Designing a nanobody against a Dabb family protein

The target is a Dabb family protein from Enterobacterales: MRYIQEYCNTATYFLSYLGRIRFQEPCMIRHILLLKFTSDIKEQQLAAIKEAFIFIQHQIKGIFSVEWGNNISSENKNKGFTHAVTITFYDHKTLSNYLSHPAHNKLKELILDSVEDIIVFDYEVA

The starting nanobody, numbered sequentially like the target: QVQLQESGGGLVQPGGSLRLSCIASGRTSSLLTVGWFRQVPGKERTFVSGIILLYDYPYYVNSVKGRFTISRDRAKNTVYLQMNSLKPEDTAVYYCAARESVDGGYYWGQGTQVTVSS

Predicted structure:
């Protein structure tokens, strides 16, 4: 079982069927950001930030999709985080490239004064 | 309503440069982005470069990154596309495009021809 944690569902099936054969299937990665904006954020700023996140997929290779949404939960458990961005990457390598990419750094600088807090959560797509 | 007027196209040799201009008029204060698309006959328009106006945040497709630079003059409501190191595959009609929201449609200019050939 020592190779199972390095592979996605397809690689796990292939490994189980063929025993200890190493099979390099890409594990898609969900990169989730929960955003808490400053209280003085304007609608025009939100639109600009959304556009910047949506377009990052055209500037950095290896992004499968970018999703943007506002909280619609009625449970009152969002703790002031009102928006989410989910960036899905084809594999761990493309996530790593994204995190060090100049376009990612410019995006971080763009939102710095508008974001009060952020939660980042990454996981492998099963 | 927004109106866009392109200029600056022309014929240039490979390795040459052109600067396209896009003047926006009308209700321009509500615009989110202005950018450039290009179209080769028989193909769909493809995105080239854009700028998010609130932050002067430029973005480019990979095929033009490092060769093209988008910028704007706020006072003149004009967006520029400086195109350097031009290649024959950059030959297209270039359209200025603008939109008020991420989910909205584009306002389009009438286009300006760029031809790169020896």
């Amino acid at each position: 079982m020592r190779y199972i944690q390095e592979y996605c569902n397809t690689a796990t099936y292939f490994l189980s069927y063929l025993g200890r054969i190493r099979f390099q299937e890409p594990c898609m990665i969900r990169h989730i950001l929960l955003l808490k904006f400053t209280s003085d954020i304007k609608e025009q700023q939100l639109a600009a930030i959304k556009e910047a996140f949506i377009f990052i997929q055209h500037q950095i290779k290896g992004i499968f999709s970018v999703e943007w949404g506002n909280n619609i939960s009625s449970e009152n458990k969002n703790k002031g985080f009102t928006h989410a961005v989910t960036i899905t990457f084809y594999d761990h390598k493309t996530l790593s490239n994204y995190l060090s990419h100049p376009a990612h750094n410019k995006l971080k600088e763009l939102i710095l004064d508008s974001v009060e807090d952020i939660i980042v959560f990454d996981y492998e797509v099963a | 309503q927004v109106q866009l007027q392109e200029s600056g196209g022309g014929l240039v040799q490979p390795g040459g440069s052109l600067r396209l201009s896009c003047i926006a008029s009308g209700r321009t204060s509500s615009l989110l982005t202005v950018g450039w698309f290009r179209q080769v006959p028989g193909k769909e328009r493809t995105f080239v470069s854009g700028i998010i106006l609130l932050y002067d945040y430029p973005y480019y497709v990979n095929s033009v990154k490092g060769r093209f630079t988008i910028s704007r003059d706020r006072a003149k409501n004009t967006v520029y596309l400086q195109m350097n190191s031009l290649k024959p595959e950059d030959t297209a009609v270039y359209y200025c495009a603008a939109r008020e929201s991420v989910d909205g449609g584009y306002y389009w200019g009438q286009g300006t021809q760029v031809t790169v050939s020896s």

All structures and binding effects here are computed and would need testing at the bench.

1. Problem: The starting binder is our first reference. Its Tyr55 (CDR2) rests on target Ala48 and Leu110, and its Val102 (CDR3) on target Lys50 and Glu51. Does Y55R/V102T disrupt association? Solution: Yes, severely, according to the prediction. No reliable complex emerges. Both mutations make greasy contacts more polar, but either could be responsible.

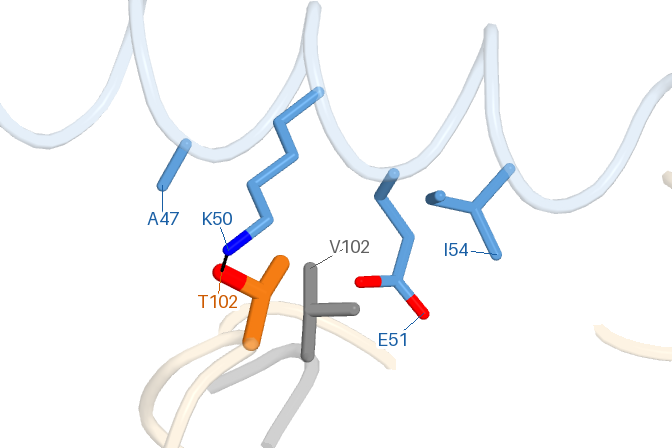
V102T near target Ala47, Lys50, Glu51 and Ile54, with the old side chain gray, the new one orange and target residues blue. Each close-up shows one of several predicted models, with close polar atoms joined by dashes; the discussion ignores those that don't recur across predictions.

2. Problem: Thr33 (CDR1) touches target Glu51, while Tyr59 (CDR2) hydrogen-bonds to it and meets target Phe55 and Gln59. Does T33Y/Y59W strengthen the binder's hold? Solution: No, predicted binding gets much weaker. The binder finds no convincing placement, perhaps because the larger rings crowd the target's helix.

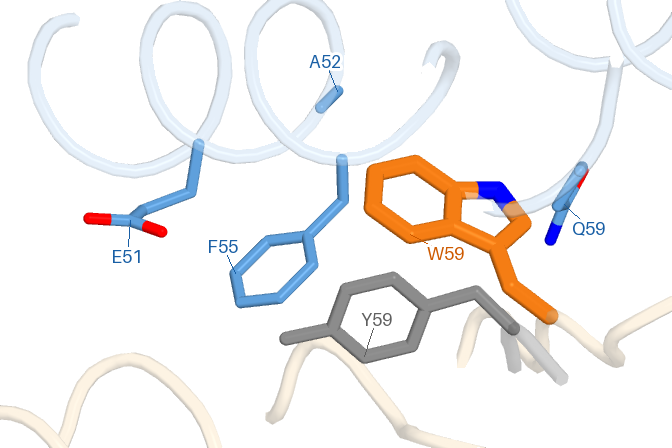
Y59W near target Glu51, Ala52, Phe55 and Gln59.

3. Problem: Ser29 (CDR1) has no lasting contact, and Tyr55 lies against target Ala48 and Leu110. Does S29N/Y55F make a weaker binder? Solution: Yes, a weaker one in the model. Asn29 grazes target Gln44, which the binder's Leu54 lets go. Phe55 adds target Ile49, so the setback may involve the missing hydroxyl or Asn29.

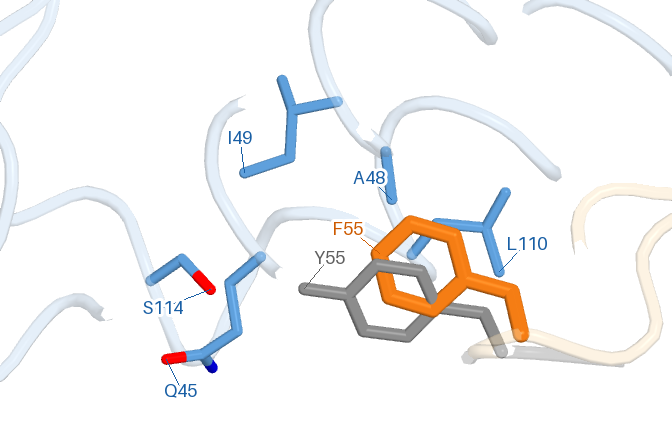
Y55F near target Gln45, Ala48, Ile49 and Leu110.

4. Problem: Val102 touches target Lys50 and Glu51, and Asp103 forms a salt bridge with that lysine. Does V102P/D103E push affinity up or down? Solution: Up, by a large predicted margin, making this candidate the reference. Pro102 sits against target Ala47 and Lys50, and Glu103 keeps the bridge, although Tyr59 loses its hydrogen bond. Proline may stiffen the loop and glutamate may reach more comfortably; their contributions are not separated.

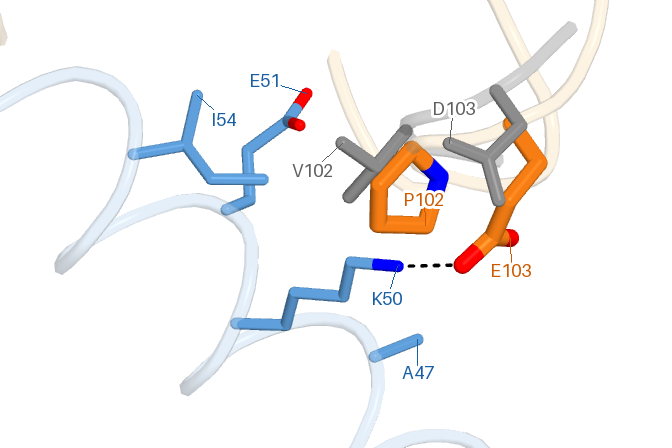
V102P/D103E near target Ala47, Lys50, Glu51 and Ile54.

5. Problem: Leu32 (CDR1) nestles against target Ala47, Ala48 and Glu51, and Arg99 (CDR3) pairs with that glutamate. Does L32Y/R99K lose or gain affinity? Solution: It is predicted to lose heavily, with no dependable complex. Lysine keeps the charge, so tyrosine's bulk is a plausible suspect, though unproven.

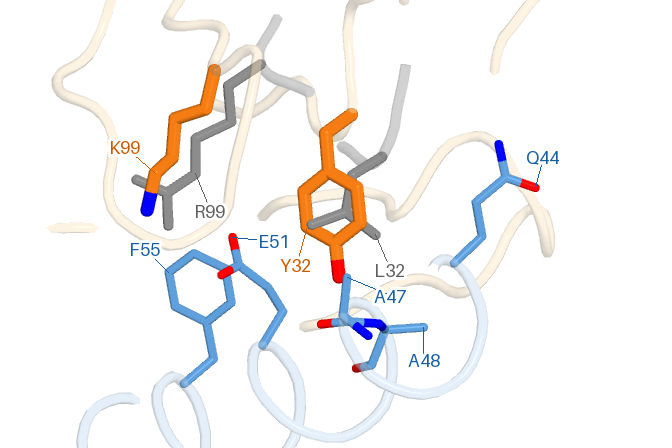
L32Y/R99K near target Ala47, Ala48, Glu51 and Phe55.

6. Problem: Pro58 (CDR2) only brushes target Gln59 and Lys106, and Gly104 (CDR3) has no regular partner. Does P58T/G104A disrupt association? Solution: No, modelled association improves, and both mutations join the reference. Thr58 hydrogen-bonds to target Lys106 through both backbone and side chain, and Tyr57 reaches target Leu107. These bonds offer a likely explanation, though Ala104, still without a partner, could help indirectly.

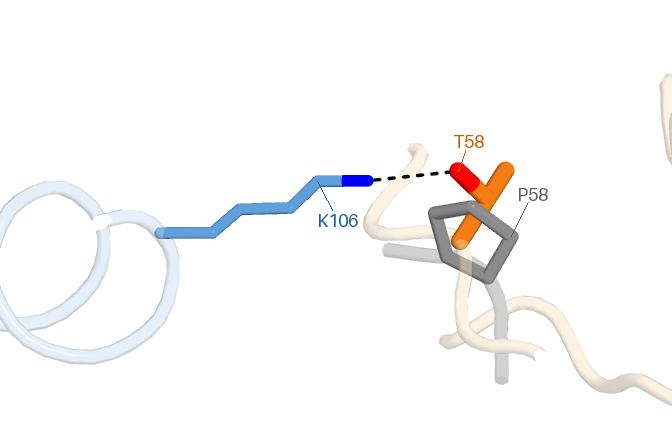
P58T beside target Lys106.

7. Problem: In the current reference, Pro102 contacts target Ala47, Lys50 and Glu51. Does P102E strengthen the hold? Solution: No, computed binding falls sharply. Glu102 gains a salt bridge to target Lys50, but Tyr57 leaves target Leu107 and Thr58 loses its side-chain bond. Proline's shape apparently matters more than an extra charge pair.

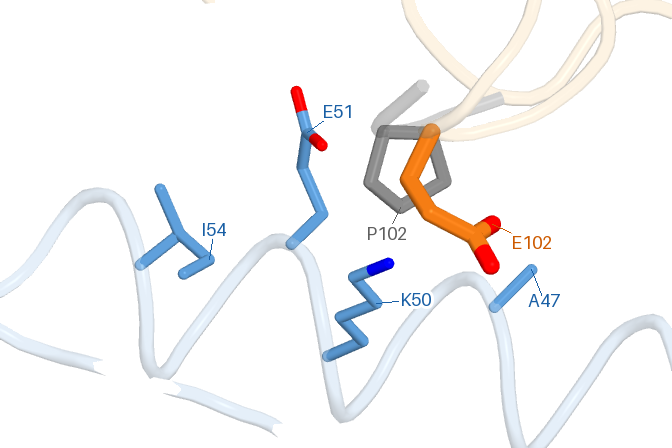
P102E near target Ala47, Lys50, Glu51 and Ile54.

8. Problem: Thr33 now hydrogen-bonds to target Glu51, while Pro102 covers target Ala47, Lys50 and Glu51. Is T33H/P102H a weaker binder? Solution: Yes, far weaker by prediction. His33 touches target Glu51 and Phe55 without the bond, His102 loses steady contact, and Glu103's salt bridge disappears. The rings probably fit this space poorly.

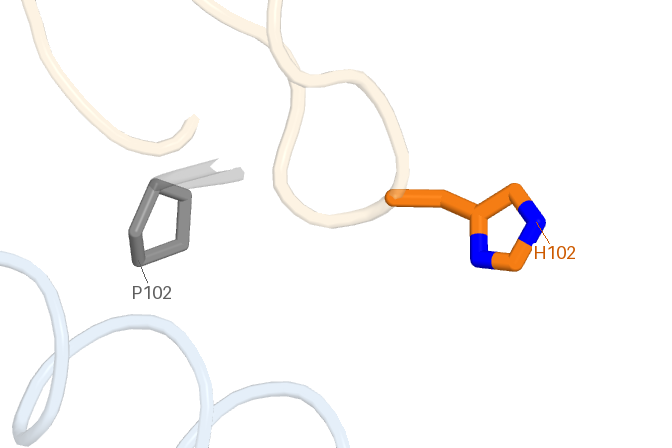
P102H with the old binder overlaid on the new pose, and no target residue near enough to draw.

9. Problem: Tyr59 leans on target Phe55 and Gln59. Does Y59W alone move affinity up or down? Solution: Down, the model says. Trp59 keeps both partners, but the binder's framework Phe47 loses target His58, suggesting that the bigger ring shifts its surroundings.

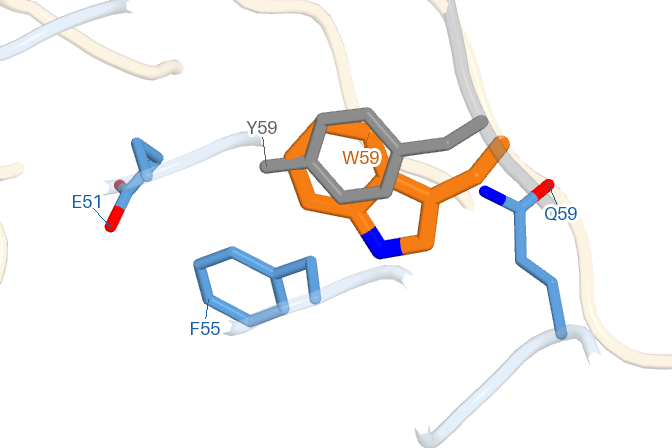
Y59W near target Glu51, Phe55 and Gln59.

10. Problem: Tyr57 (CDR2) spans target Ala52, Lys106, Leu107 and Leu110, and Pro102 meets target Ala47, Lys50 and Glu51. Does Y57F/P102V lose or gain affinity? Solution: A large loss is predicted. Phe57 gives up target Leu107 and Val102 gives up Ala47, while Thr58 trades both bonds to target Lys106 for one to Gln59. Even conservative changes seem able to shift the fit.

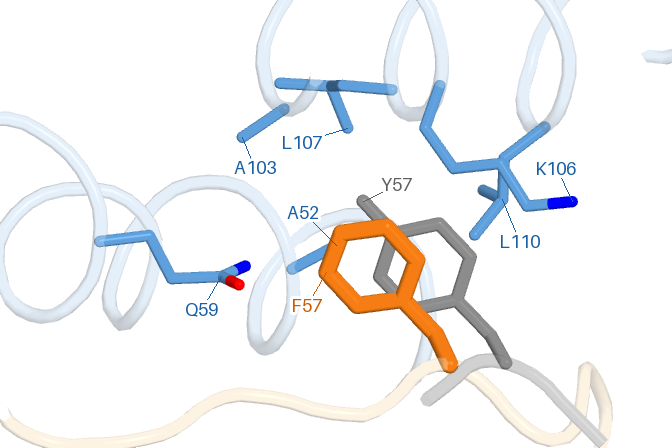
Y57F near target Ala52, Lys106, Leu107 and Leu110.

11. Problem: Thr33 touches and hydrogen-bonds to target Glu51. Does T33S disrupt association? Solution: No, it promotes association in the model and becomes the reference. Ser33 keeps the bond, and the binder's framework Asn62 gains a backbone-to-backbone hydrogen bond with target His58. Dropping a methyl group may let the binder settle better.

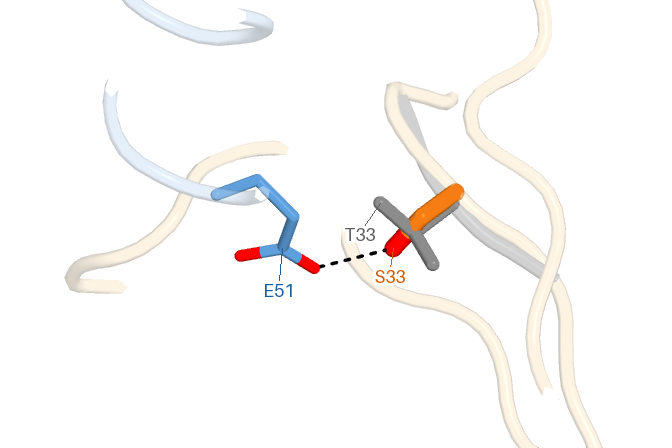
T33S beside target Glu51.

12. Problem: Tyr57 lies across target Ala52, Lys106, Leu107 and Leu110. Does Y57D strengthen the hold? Solution: No, predicted binding weakens. Asp57 only skims target Leu110, and Thr58 loses its side-chain bond. A short, charged group seems a poor cover for this largely hydrophobic patch, despite the nearby lysine.

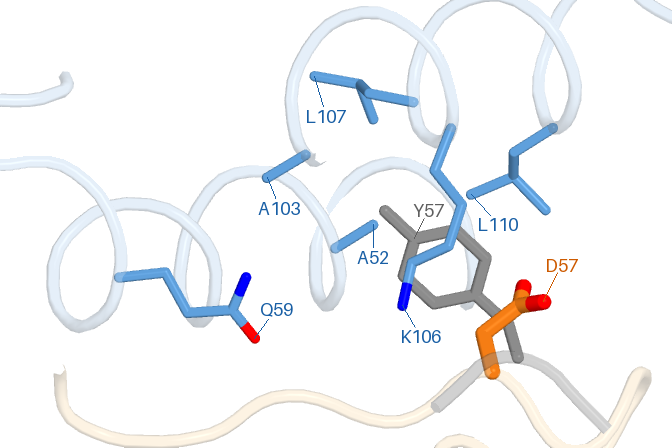
Y57D near target Ala52, Lys106, Leu107 and Leu110.

13. Problem: Tyr55 now hydrogen-bonds to target Gln45 besides touching Ala48 and Leu110, and Arg99 bridges to target Glu51. Is Y55V/R99Q a weaker binder? Solution: Yes, it is expected to be much weaker. Val55 retains only target Leu110, and neutral Gln99 merely grazes target Glu51 and Phe55. Losing both the ring and the salt bridge probably accounts for this.

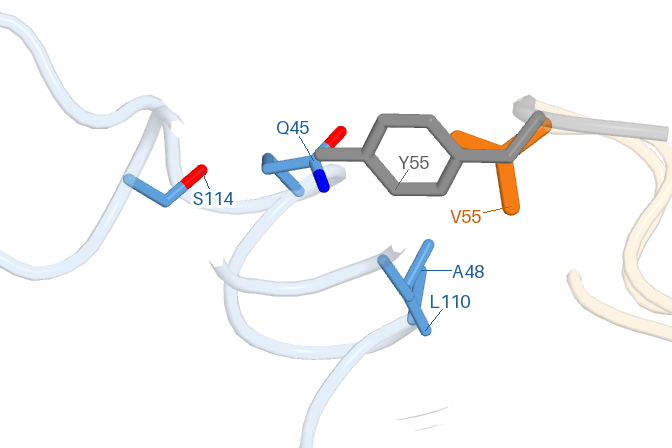
Y55V near target Gln45, Ala48 and Leu110.

14. Problem: Tyr55 engages target Gln45, Ala48 and Leu110, while Tyr59 rests on target Phe55 and Gln59. Does Y55F/Y59D send affinity up or down? Solution: Steeply down in the prediction. The binder's Phe55 cannot bond to target Gln45. Asp59 adds hydrogen bonds to target His58 and Gln59, but the binder's Phe47 and Asn62 lose contacts. Placing a charge against the target's Phe55 may be costly.

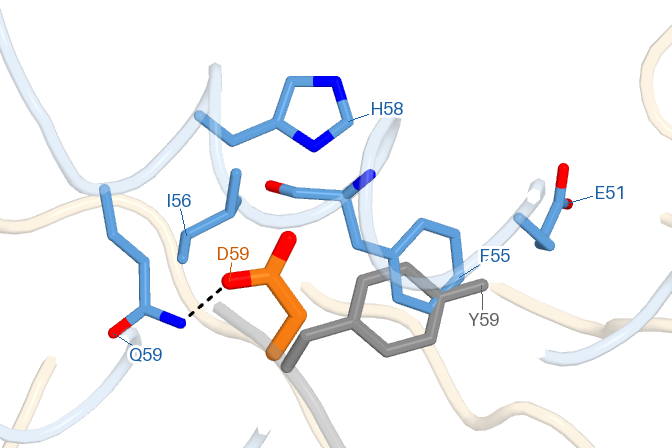
Y59D near target Phe55, His58 and Gln59.

15. Problem: Leu32 fits against target Ala47, Ala48 and Glu51, and Thr58 bonds to target Lys106. Does L32W/T58V lose or gain affinity? Solution: It loses a great deal of computed affinity, and no trustworthy pose remains. Tryptophan may be too bulky, and valine lacks threonine's bonding hydroxyl.

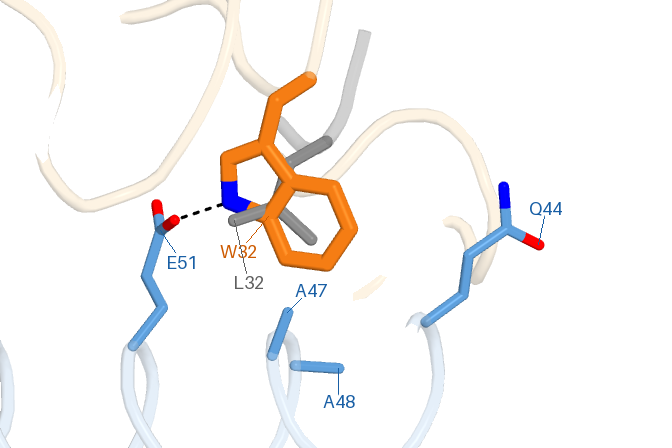
L32W near target Gln44, Ala47, Ala48 and Glu51.

16. Problem: Tyr57 covers target Ala52, Lys106, Leu107 and Leu110, and Arg99 pairs with target Glu51. Does Y57Q/R99K disrupt association? Solution: Yes, predicted association suffers. Lys99 preserves the salt bridge, but Gln57 makes only glancing contact with target Lys106. Given Y57D, the missing ring is the likelier cause.

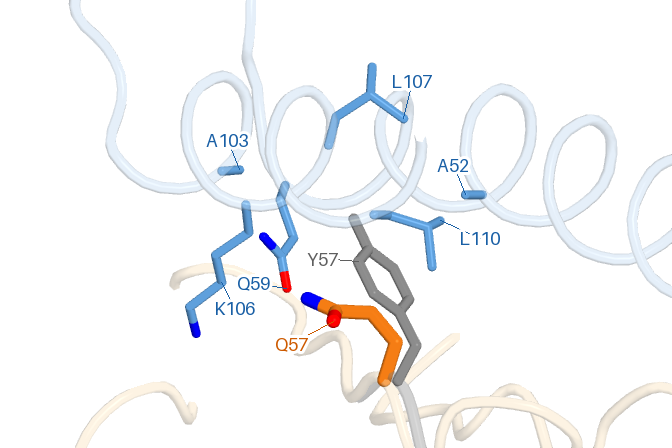
Y57Q near target Ala52, Lys106, Leu107 and Leu110.

17. Problem: Tyr59 contacts target Phe55 and Gln59, and Pro102 contacts target Ala47, Lys50 and Glu51. Does Y59S/P102L strengthen the hold? Solution: No, modelled binding is far weaker. Ser59 bonds to target Gln59 and Leu102 swaps target Ala47 for Ile54, while Tyr55 and Asn62 lose their hydrogen bonds. The new contacts apparently cannot replace the two rings.

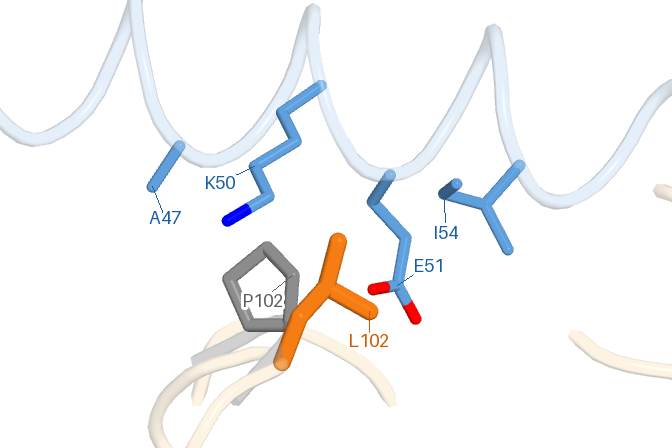
P102L near target Ala47, Lys50, Glu51 and Ile54.

18. Problem: Ile52 (CDR2) touches target Ala48, Glu51 and Ala52, and Tyr59 touches target Phe55 and Gln59. Is I52V/Y59F a weaker binder? Solution: Yes, it is predicted to be weaker. Val52 exchanges target Ala52 for Phe55, Phe59 exchanges target Gln59 for Ala52 and Ile56, and Asn62's backbone bond is lost. The trimmed side chains may seat the binder differently.

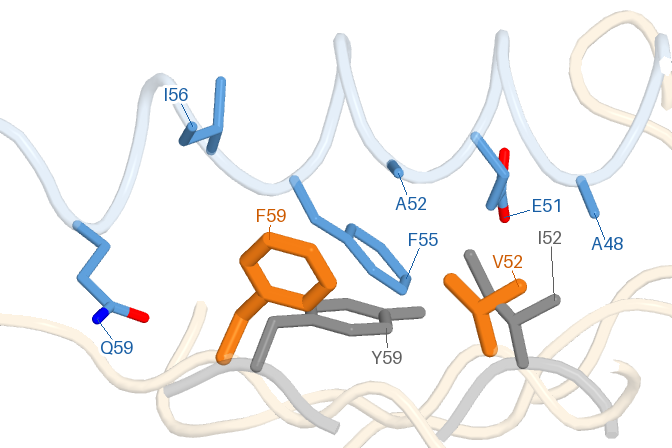
I52V/Y59F near target Ala48, Glu51, Ala52, Phe55, Ile56 and Gln59.

The best design is candidate 11, carrying T33S/P58T/V102P/D103E/G104A, with a confidently modelled interface and much better predicted binding than the start: QVQLQESGGGLVQPGGSLRLSCIASGRTSSLLSVGWFRQVPGKERTFVSGIILLYDYTYYVNSVKGRFTISRDRAKNTVYLQMNSLKPEDTAVYYCAARESPEAGYYWGQGTQVTVSS

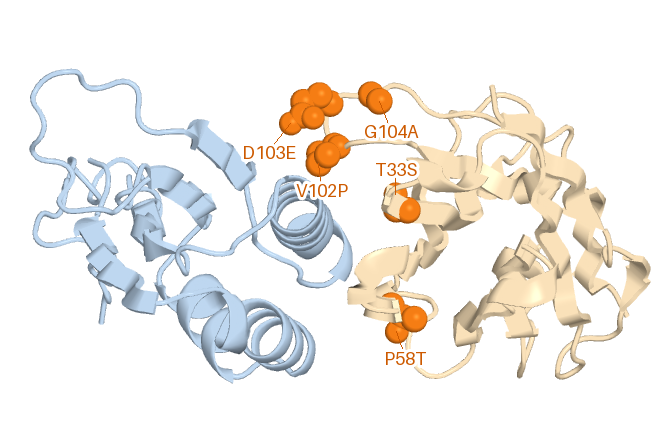
The final complex, with the target pale blue, the binder pale orange and the changed side chains as orange spheres.

What does this target want? Around its Glu51, the predictions favor a small hydroxyl at binder position 33 and a positive charge at 99, with Leu32 and Ile52 fitting against the neighboring alanines. At target Lys50, they favor Pro102 beside an acidic Glu103.

They also favor keeping the binder's tyrosines: Tyr55 for target Gln45, Ala48 and Leu110, Tyr57 for the patch around target Leu107, and Tyr59 for target Phe55 and Gln59. Binder Thr58 supplies hydrogen bonds to target Lys106, while Leu54 and the framework's Phe47 and Asn62 hold the edges.

The predictions discourage large rings at binder positions 32 and 33, replacing Pro102, and exchanging the tyrosines even for other aromatics, though much of this evidence comes from paired mutations. A new salt bridge or hydrogen bond is not expected to help if it unsettles the surrounding fit.